Changing a nanobody against an anti-sigma factor antagonist

The starting design was a 118-residue nanobody that sat with all three of its binding loops, CDR1, CDR2 and CDR3, against helices and adjoining loops of its target, an anti-sigma factor antagonist. All structures and binding outcomes described here were computed, not measured.

Target sequence: MTHELTVRSRTGPAGPVIALAGELDHHTAPQVRALLPGLALRPGQQLVVDLARLTLCDSSGITVLIAARNLALAADATVVLTAVPDRVSRIIRTVGLEQVFHTHPTAQAAEAAWTPPSDSAPLLPPGR

Starting design: QVQLQESGGGLVQAGGSLRLSCAASGTSGIILLMGWYRQAPGKERELVAGINIFGNTKYADSVKSRFTISRDNAKNTVYLQMNSLKPEDTAVYYCAAIIVDDSLEKYWGQGTQVTVSS

Here is the predicted structure of the unmutated complex.
């Protein structure tokens, strides 16, 4: 039995893009979780998780998507999923997360929708 | 072995309140979704309320604004506060959870009876 996942990364205009190809499950999820802390994600950026070539995702795979989201939020950034296969969309819905993840058809569409951060928009004005 | 244990059911007069609890044990896995279903005699089991890992909630239209679901992640426990109860709320209430494992199967409690008299 062989459970294979390939992770490829690049720097896009809005932030890091990671592409997952193959099976994201109990056997392969640790590989992705180990890579996440090394992403150079800055405030206002967008982490793109490209799922176009993902062939399998189980509940362990869902925890990877959750971890990616938590990493992005901790960095004052966002996460988006791109090219989500119908099977993966159904799993996200089954576990009650359909409203949690923003999705786009492609990484290009996610980049086109992204708004660069404003220098004049502090997140903590002192006025309450 | 995963177990879901419901409590808090009983007999109550119309207009009254009950609070149901459901504690999950026998697992170290992340609980992605917890919720309550109910089944009245002769009817199919229906979703009453659900709450995901982030605290987002969903309610059946028939209980909206009267019932409130909440979750204590430290105790792996979900609660259902049922106010303004009506005789049509009479049913067996079942706790359900989806837990991270090799499947996406729903785990079920044994059920707790709620009876609302007029």
């Amino acid at each position: 039995m062989t459970h294979e996942l390939t992770v490829r990364s690049r720097t896009g205009p809005a932030g890091p893009v990671i592409a997952l190809a193959g099976e994201l499950d109990h056997h392969t999820a640790p590989q992705v979780r180990a890579l996440l802390p090394g992403l150079a994600l800055r405030p206002g950026q967008q982490l793109v998780v490209d799922l176009a070539r993902l062939t399998l995702c189980d509940s362990s795979g869902i925890t990877v998507l959750i971890a990616a989201r938590n990493l992005a939020l901790a960095a004052d950034a966002t996460v988006v999923l791109t090219a989500v296969p119908d099977r993966v969309s159904r799993i996200i819905r089954t576990v009650g997360l359909e409203q949690v993840f923003h999705t786009h058809p492609t990484a290009q569409a996610a980049e086109a929708a992204w708004t660069p951060p404003s220098d004049s928009a502090p997140l903590l004005p002192p006025g309450r | 072995q995963v177990q879901l244990q419901e409590s808090g059911g009983g007999l109550v007069q119309a207009g009254g309140s009950l609070r149901l609890s459901c504690a999950a044990s026998g697992t170290s896995g992340i609980i992605l979704l917890m919720g309550w279903y109910r089944q009245a005699p002769g009817k199919e089991r229906e979703l009453v309320a659900g709450i995901n890992i982030f605290g987002n909630t969903k309610y059946a239209d028939s209980v909206k604004s009267r019932f409130t679901i909440s979750r204590d992640n430290a105790k792996n426990t979900v609660y259902l506060q049922m106010n303004s109860l009506k005789p049509e709320d009479t049913a067996v209430y079942y706790c359900a959870a989806i837990i991270v494992d090799d499947s996406l199967e729903k785990y079920w409690g044994q059920g707790t009876q709620v009876t609302v008299s007029s």

Residues are numbered sequentially along each chain, not by an antibody scheme. In CDR1, the binder's Leu32 and Leu33 rested on target Val95. In CDR2, Asn52 hydrogen-bonded to the backbone of target Gly96 and touched target Leu97, Phe54 lay against target Ile66, Arg69, Leu97 and Val100, and Lys58 formed a salt bridge with target Glu98.

In CDR3, the binder's Ile98 met target Thr94, its Val100 met target Ser59 and Thr63, and its Leu104 met target Ser59 and Ile91. Binder Asp101 made a backbone hydrogen bond to target Ser59, while binder Asp102 sat near another negative charge, target Asp58. This design was the first lead.

Trial 1 changed the binder's isoleucine 98 to threonine, and predicted affinity turned out lower. Isoleucine had leaned on target Thr94, whereas the smaller, more polar threonine found no stable partner. Contacts also rearranged around binder Val100, and the salt bridge to target Glu98 disappeared, so the cost may not have been purely local.

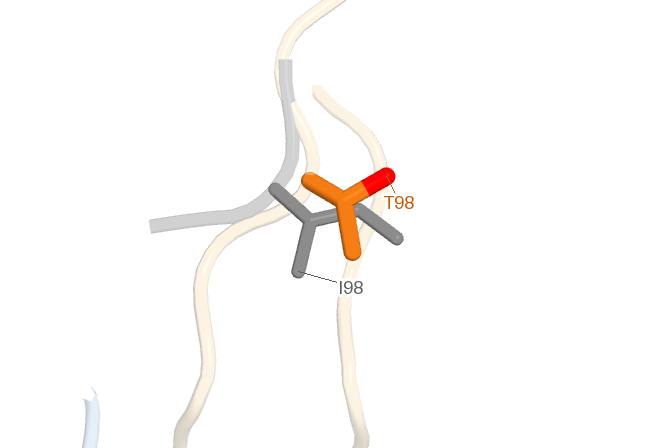
Isoleucine 98 to threonine, with the old binder laid onto the new pose, the old side chain gray and the new one orange; target residues, blue in close-ups, are too distant to appear. Throughout, dashed lines are the polar contacts of just the one model drawn; the text goes by what most predictions agree on, which may be fewer bonds.

In trial 2, the binder bearing phenylalanine 54 to methionine outperformed the current lead in the prediction. Methionine kept the ring's contacts with target Ile66, Leu97 and Val100, though not Arg69. The pose shifted: binder Ile30 reached target Ser59 and Thr63, and binder Leu32 reached Ser59. In exchange, the binder's Asn52, Lys58 and Ile98 parted from target Leu97, Glu98 and Thr94, respectively. A flexible hydrophobic chain may have suited this patch better than a rigid ring, letting CDR1 settle closer. This variant became the current lead.

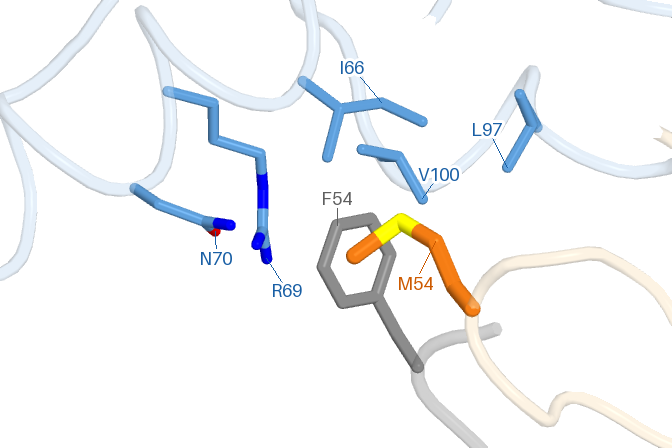
Phenylalanine 54 to methionine, with target Ile66, Arg69, Asn70, Leu97 and Val100.

Trial 3 placed leucine 32 to methionine in the current lead, shifting predicted binding unfavorably. Both side chains touched target Ser59, Ile62 and Val95, and binder Val100 even gained packing against Ser59. The contacts did not explain the decline, though methionine's extra flexibility may have been a cost here.

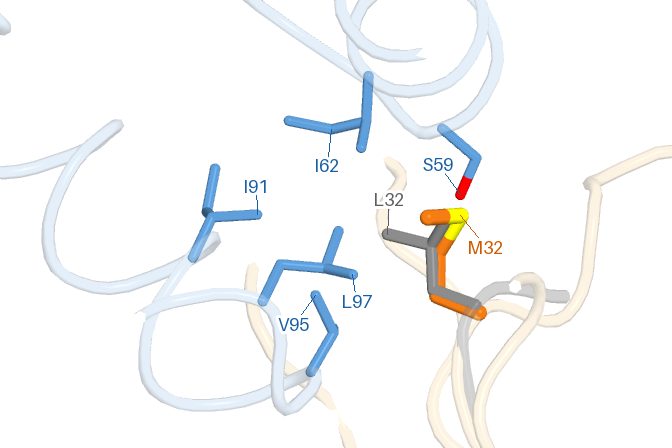
Leucine 32 to methionine, with target Ser59, Ile62, Ile91, Val95 and Leu97.

After leucine 33 to threonine in trial 4, computed affinity was far lower. Leucine had covered target Val95, and with threonine the binder could not be placed reliably. The shorter, polar side chain probably served that hydrophobic contact poorly.

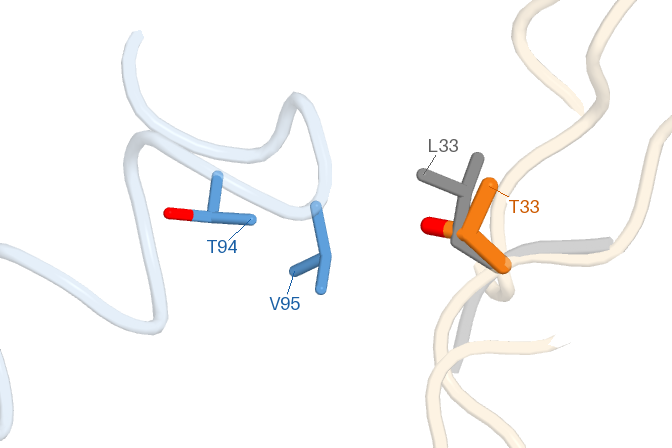
Leucine 33 to threonine, laid onto the earlier pose beside target Thr94 and Val95.

In trial 5, the binder carrying asparagine 52 to tyrosine was predicted to fall far short of the current lead. In the lead, asparagine hydrogen-bonded to the backbone of target Val95 and Gly96, but the variant had no dependable pose. A large ring presumably could not reproduce the close approach of a small amide.

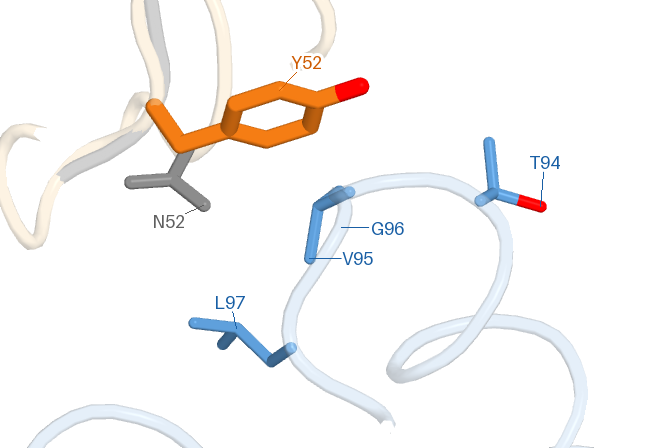
Asparagine 52 to tyrosine, laid onto the earlier pose beside target Thr94, Val95, Gly96 and Leu97.

Changing the binder's valine 100 to isoleucine in trial 6 moved modelled binding in an unfavorable direction. Isoleucine kept the packing against target Asp58 and Ile91 and added some against Ser59. Hydrogen bonding to that serine partly survived, but the backbone-to-backbone bond was lost. The extra carbon may have nudged the main chains out of alignment.

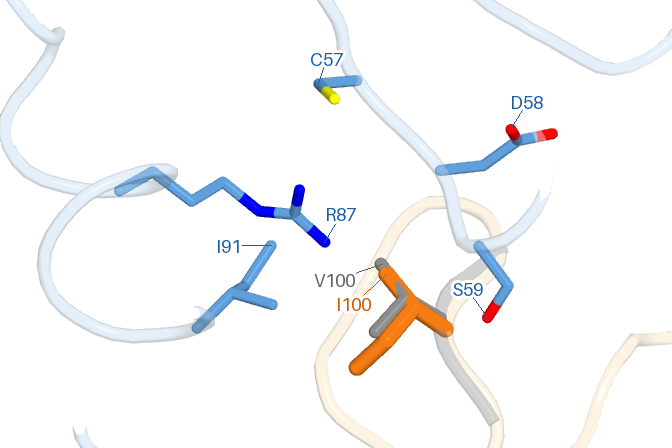
Binder valine 100 to isoleucine, with target Cys57, Asp58, Ser59, Arg87 and Ile91.

Trial 7 changed leucine 32 to glycine, and expected affinity dropped sharply. Leucine had spanned target Ser59, Ile62 and Val95, while glycine only grazed Val95. Some packing appeared elsewhere, but the hydrogen bonds from binder Ile30 to target Ser59 and from binder Asn52 to target Val95 were lost. The leucine thus seemed both to fill space and to steady its neighbors.

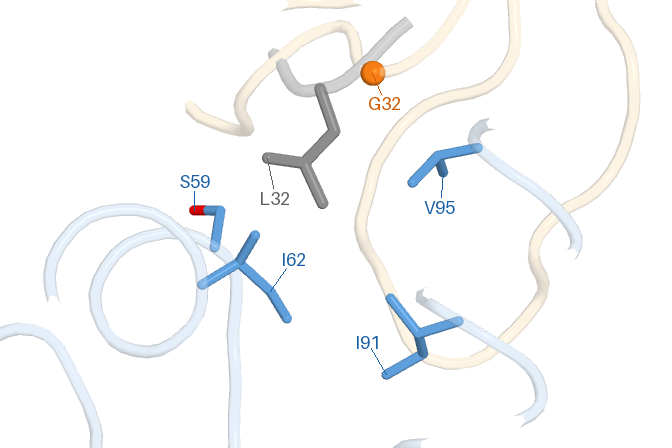
Leucine 32 to glycine, with target Ser59, Ile62, Ile91 and Val95.

In trial 8, the binder with asparagine 52 to histidine did far worse than the current lead in the prediction, and its placement was uncertain. Histidine can form hydrogen bonds, but its ring probably could not meet the backbone of target Val95 and Gly96 as asparagine had. Polarity alone appeared insufficient.

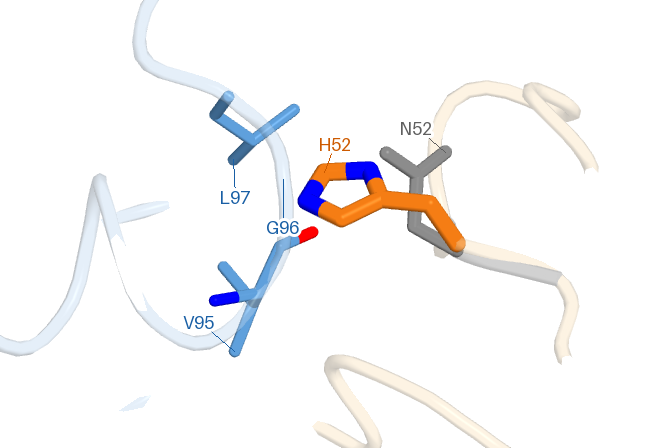
Asparagine 52 to histidine, laid onto the earlier pose beside target Val95, Gly96 and Leu97.

Leucine 33 to isoleucine, introduced in trial 9, weakened predicted binding. Either residue lay against target Val95, so the contacts offered no explanation. The loss was milder than with threonine, suggesting that hydrophobic bulk mattered and that leucine's branching fitted best.

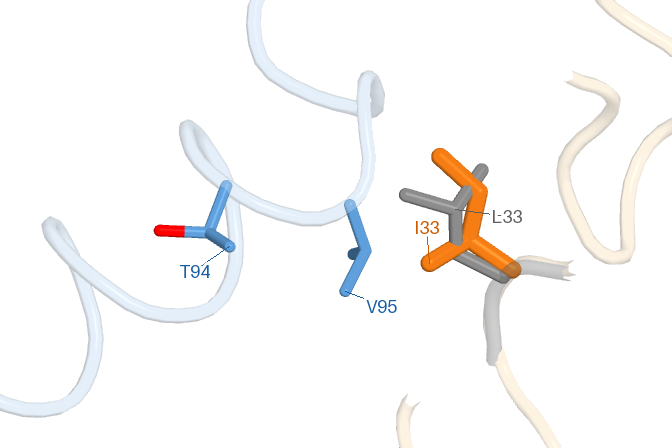
Leucine 33 to isoleucine, with target Thr94 and Val95.

Following asparagine 56 to tyrosine in trial 10, predicted affinity came out higher. Asparagine had only brushed target Gly96 and Val100, whereas tyrosine settled against that valine. The broad ring plausibly covered hydrophobic surface that the short amide had left exposed. The change joined Met54 in the current lead.

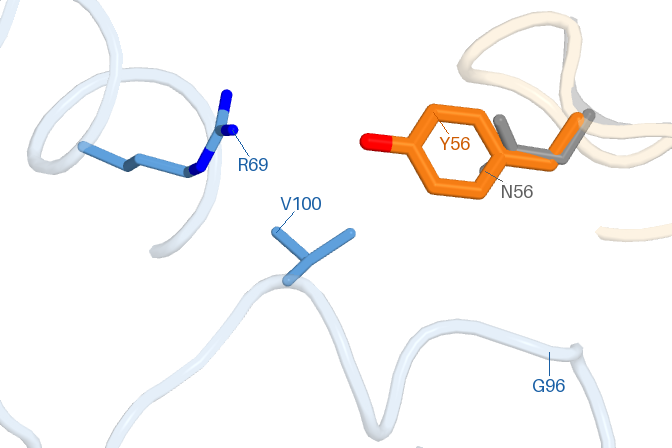
Asparagine 56 to tyrosine, with target Arg69, Gly96 and Val100.

In trial 11, the binder bearing leucine 104 to aspartate was computed to underperform the current lead. It traded packing against target Ile91 and Thr94 for salt bridges with target Arg87 and Arg90, and binder Asp102 lost its backbone hydrogen bond to Arg87. Charges must shed water to pair, so the new bridges may not have repaid the lost hydrophobic contact.

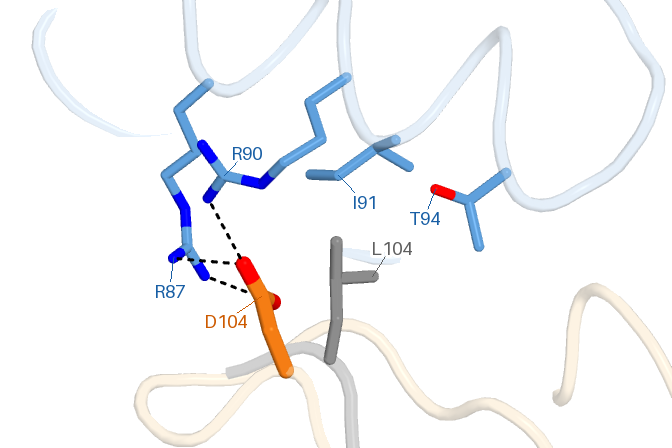
Leucine 104 to aspartate, with target Arg87, Arg90, Ile91 and Thr94.

Trial 12 put aspartate 102 to leucine into the current lead, with an unfavorable effect on modelled binding. The backbone hydrogen bond to target Arg87 vanished, and leucine merely skimmed target Leu56. Aspartate may have helped hold the loop near the positive arginine, while leucine found little to bury itself against.

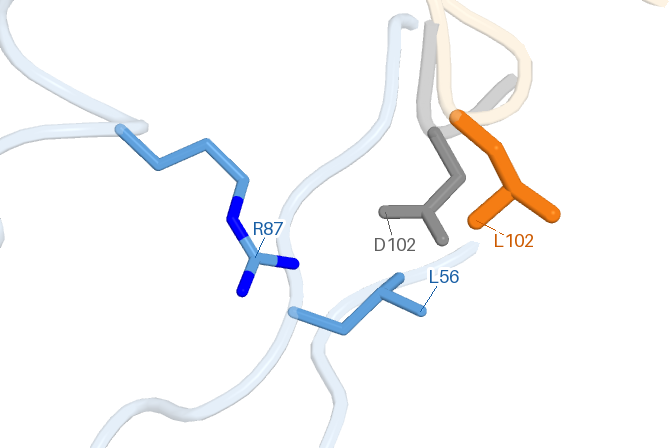
Aspartate 102 to leucine, with target Leu56 and Arg87.

Trial 13 changed asparagine 52 to leucine, and computed affinity fell steeply, with no trustworthy pose emerging. Leucine is close to asparagine in size, but its side chain cannot hydrogen-bond to the backbone of target Val95 and Gly96. Together with tyrosine and histidine, it suggested that this position needed both compactness and a polar group.

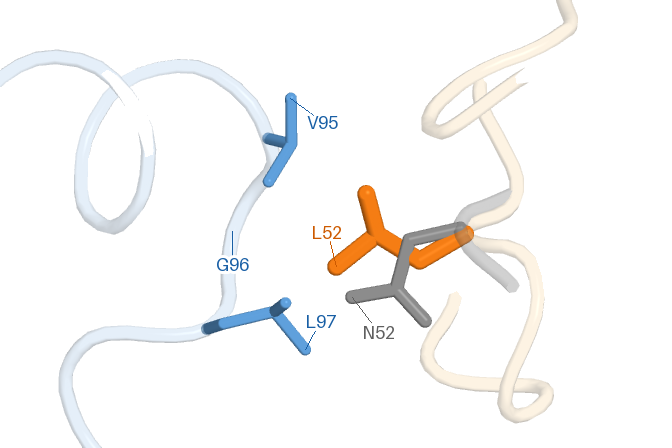
Asparagine 52 to leucine, laid onto the earlier pose beside target Val95, Gly96 and Leu97.

In trial 14, the binder carrying isoleucine 53 to serine trailed far behind the current lead in predicted binding, and its position on the target was unresolved. Isoleucine had made only glancing contact with target Thr63 and Ile66, too little to explain such a loss. It may have supported the shape of CDR2.

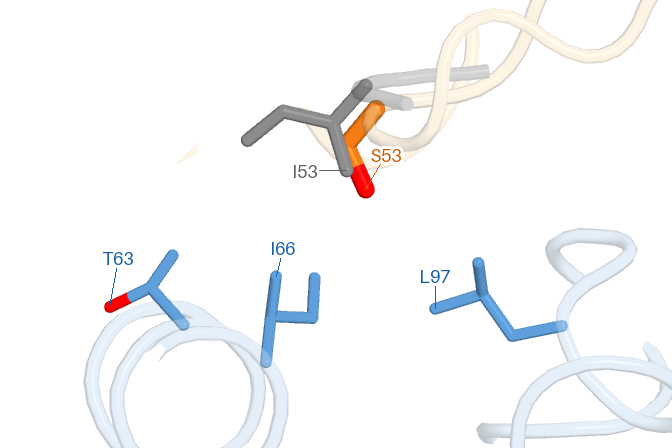
Isoleucine 53 to serine, laid onto the earlier pose beside target Thr63, Ile66 and Leu97.

Methionine 54 to tryptophan, made in trial 15, greatly weakened expected binding. Methionine had nestled among target Ile66, Leu97 and Val100, but tryptophan gave no convincing complex. Since phenylalanine had also fared worse than methionine, this patch seemed to disfavor rigid bulk.

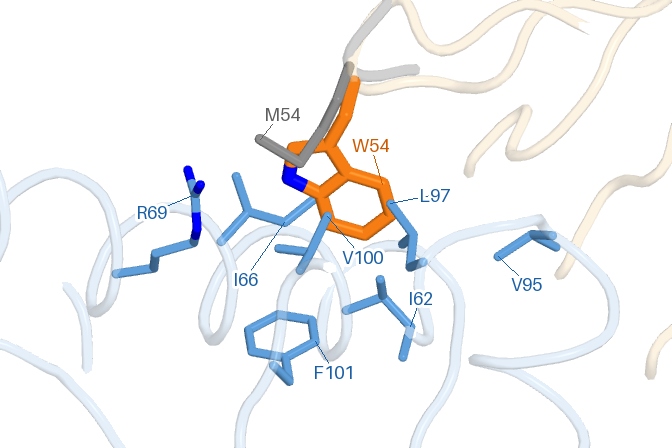
Methionine 54 to tryptophan, laid onto the earlier pose beside target residues including Ile66, Arg69, Leu97 and Val100.

With leucine 104 to isoleucine in trial 16, predicted affinity rose. Isoleucine preserved the contacts with target Ile91 and Thr94 and added packing against target Arg90. Moving the branch point probably improved the fit while retaining the hydrophobic character that aspartate had lacked. The current lead now carried Met54, Tyr56 and Ile104.

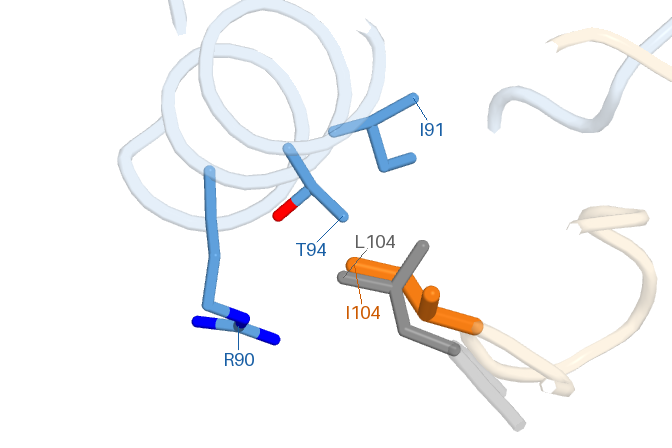
Leucine 104 to isoleucine, with target Arg90, Ile91 and Thr94.

In trial 17, the binder bearing isoleucine 53 to tyrosine performed far below the current lead in the prediction and could not be positioned with confidence. Isoleucine's faint contacts with target Thr63 and Ile66 again explained little. Losses with both a small and a large replacement suggested a need for a medium-sized nonpolar side chain.

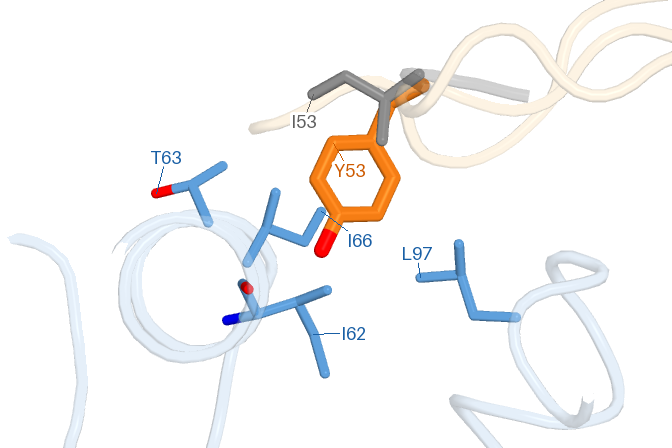
Isoleucine 53 to tyrosine, laid onto the earlier pose beside target Ile62, Thr63, Ile66 and Leu97.

Isoleucine 30 to lysine, placed in the current lead in trial 18, shifted computed binding unfavorably. Lysine retained the backbone hydrogen bond to target Ser59 and the contact with target Thr63, but lost the packing against Ser60. Its charge gained no partner, so there was probably nothing to offset that loss.

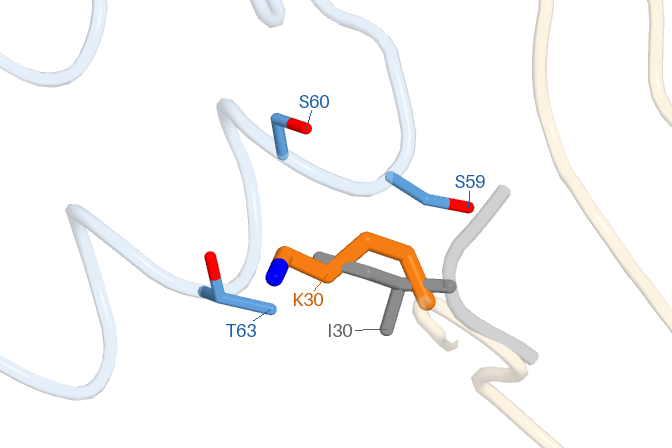
Isoleucine 30 to lysine, with target Ser59, Ser60 and Thr63.

The best design overall came from trial 16 and combined phenylalanine 54 to methionine, asparagine 56 to tyrosine and leucine 104 to isoleucine. It was predicted to bind far better than the start, and its interface was modelled with confidence.

Final design: QVQLQESGGGLVQAGGSLRLSCAASGTSGIILLMGWYRQAPGKERELVAGINIMGYTKYADSVKSRFTISRDNAKNTVYLQMNSLKPEDTAVYYCAAIIVDDSIEKYWGQGTQVTVSS

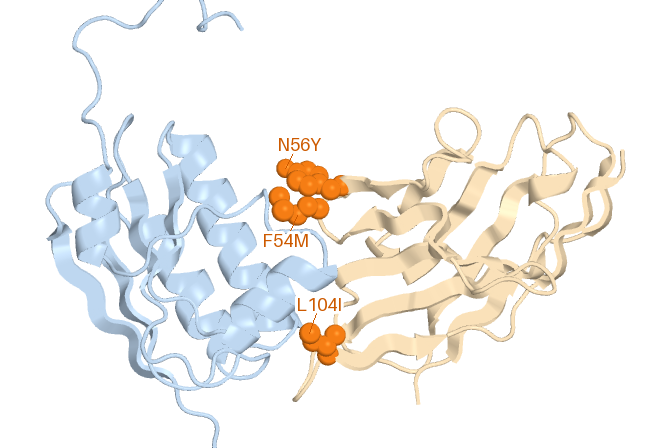
The whole final complex, with the target pale blue, the binder pale orange and the side chains that differ from the start as orange spheres.

Against this target, the predictions favored closely fitted hydrophobic side chains. On the binder, these were leucines at 32 and 33 over target Val95, a flexible methionine at 54 among target Ile66, Leu97 and Val100, and a tyrosine at 56 on that same Val100. Isoleucine was preferred at 104, against target Arg90, Ile91 and Thr94, and at 30, against target Ser60 and Thr63.

The predictions also favored preserving hydrogen bonds that involved backbone atoms. That meant asparagine at binder position 52, facing target Val95 and Gly96, and valine at binder position 100, pairing its main chain with target Ser59. Binder Ile53, Ile98 and Asp102 each did better than the replacements tried, despite limited contact with the target.

The changes to avoid most, by these predictions, were replacing the binder's Asn52 or Ile53, shrinking Leu32 or Leu33, and putting tryptophan at 54. Trading hydrophobic packing for charge at 30 or 104 was also disfavored, even where salt bridges formed.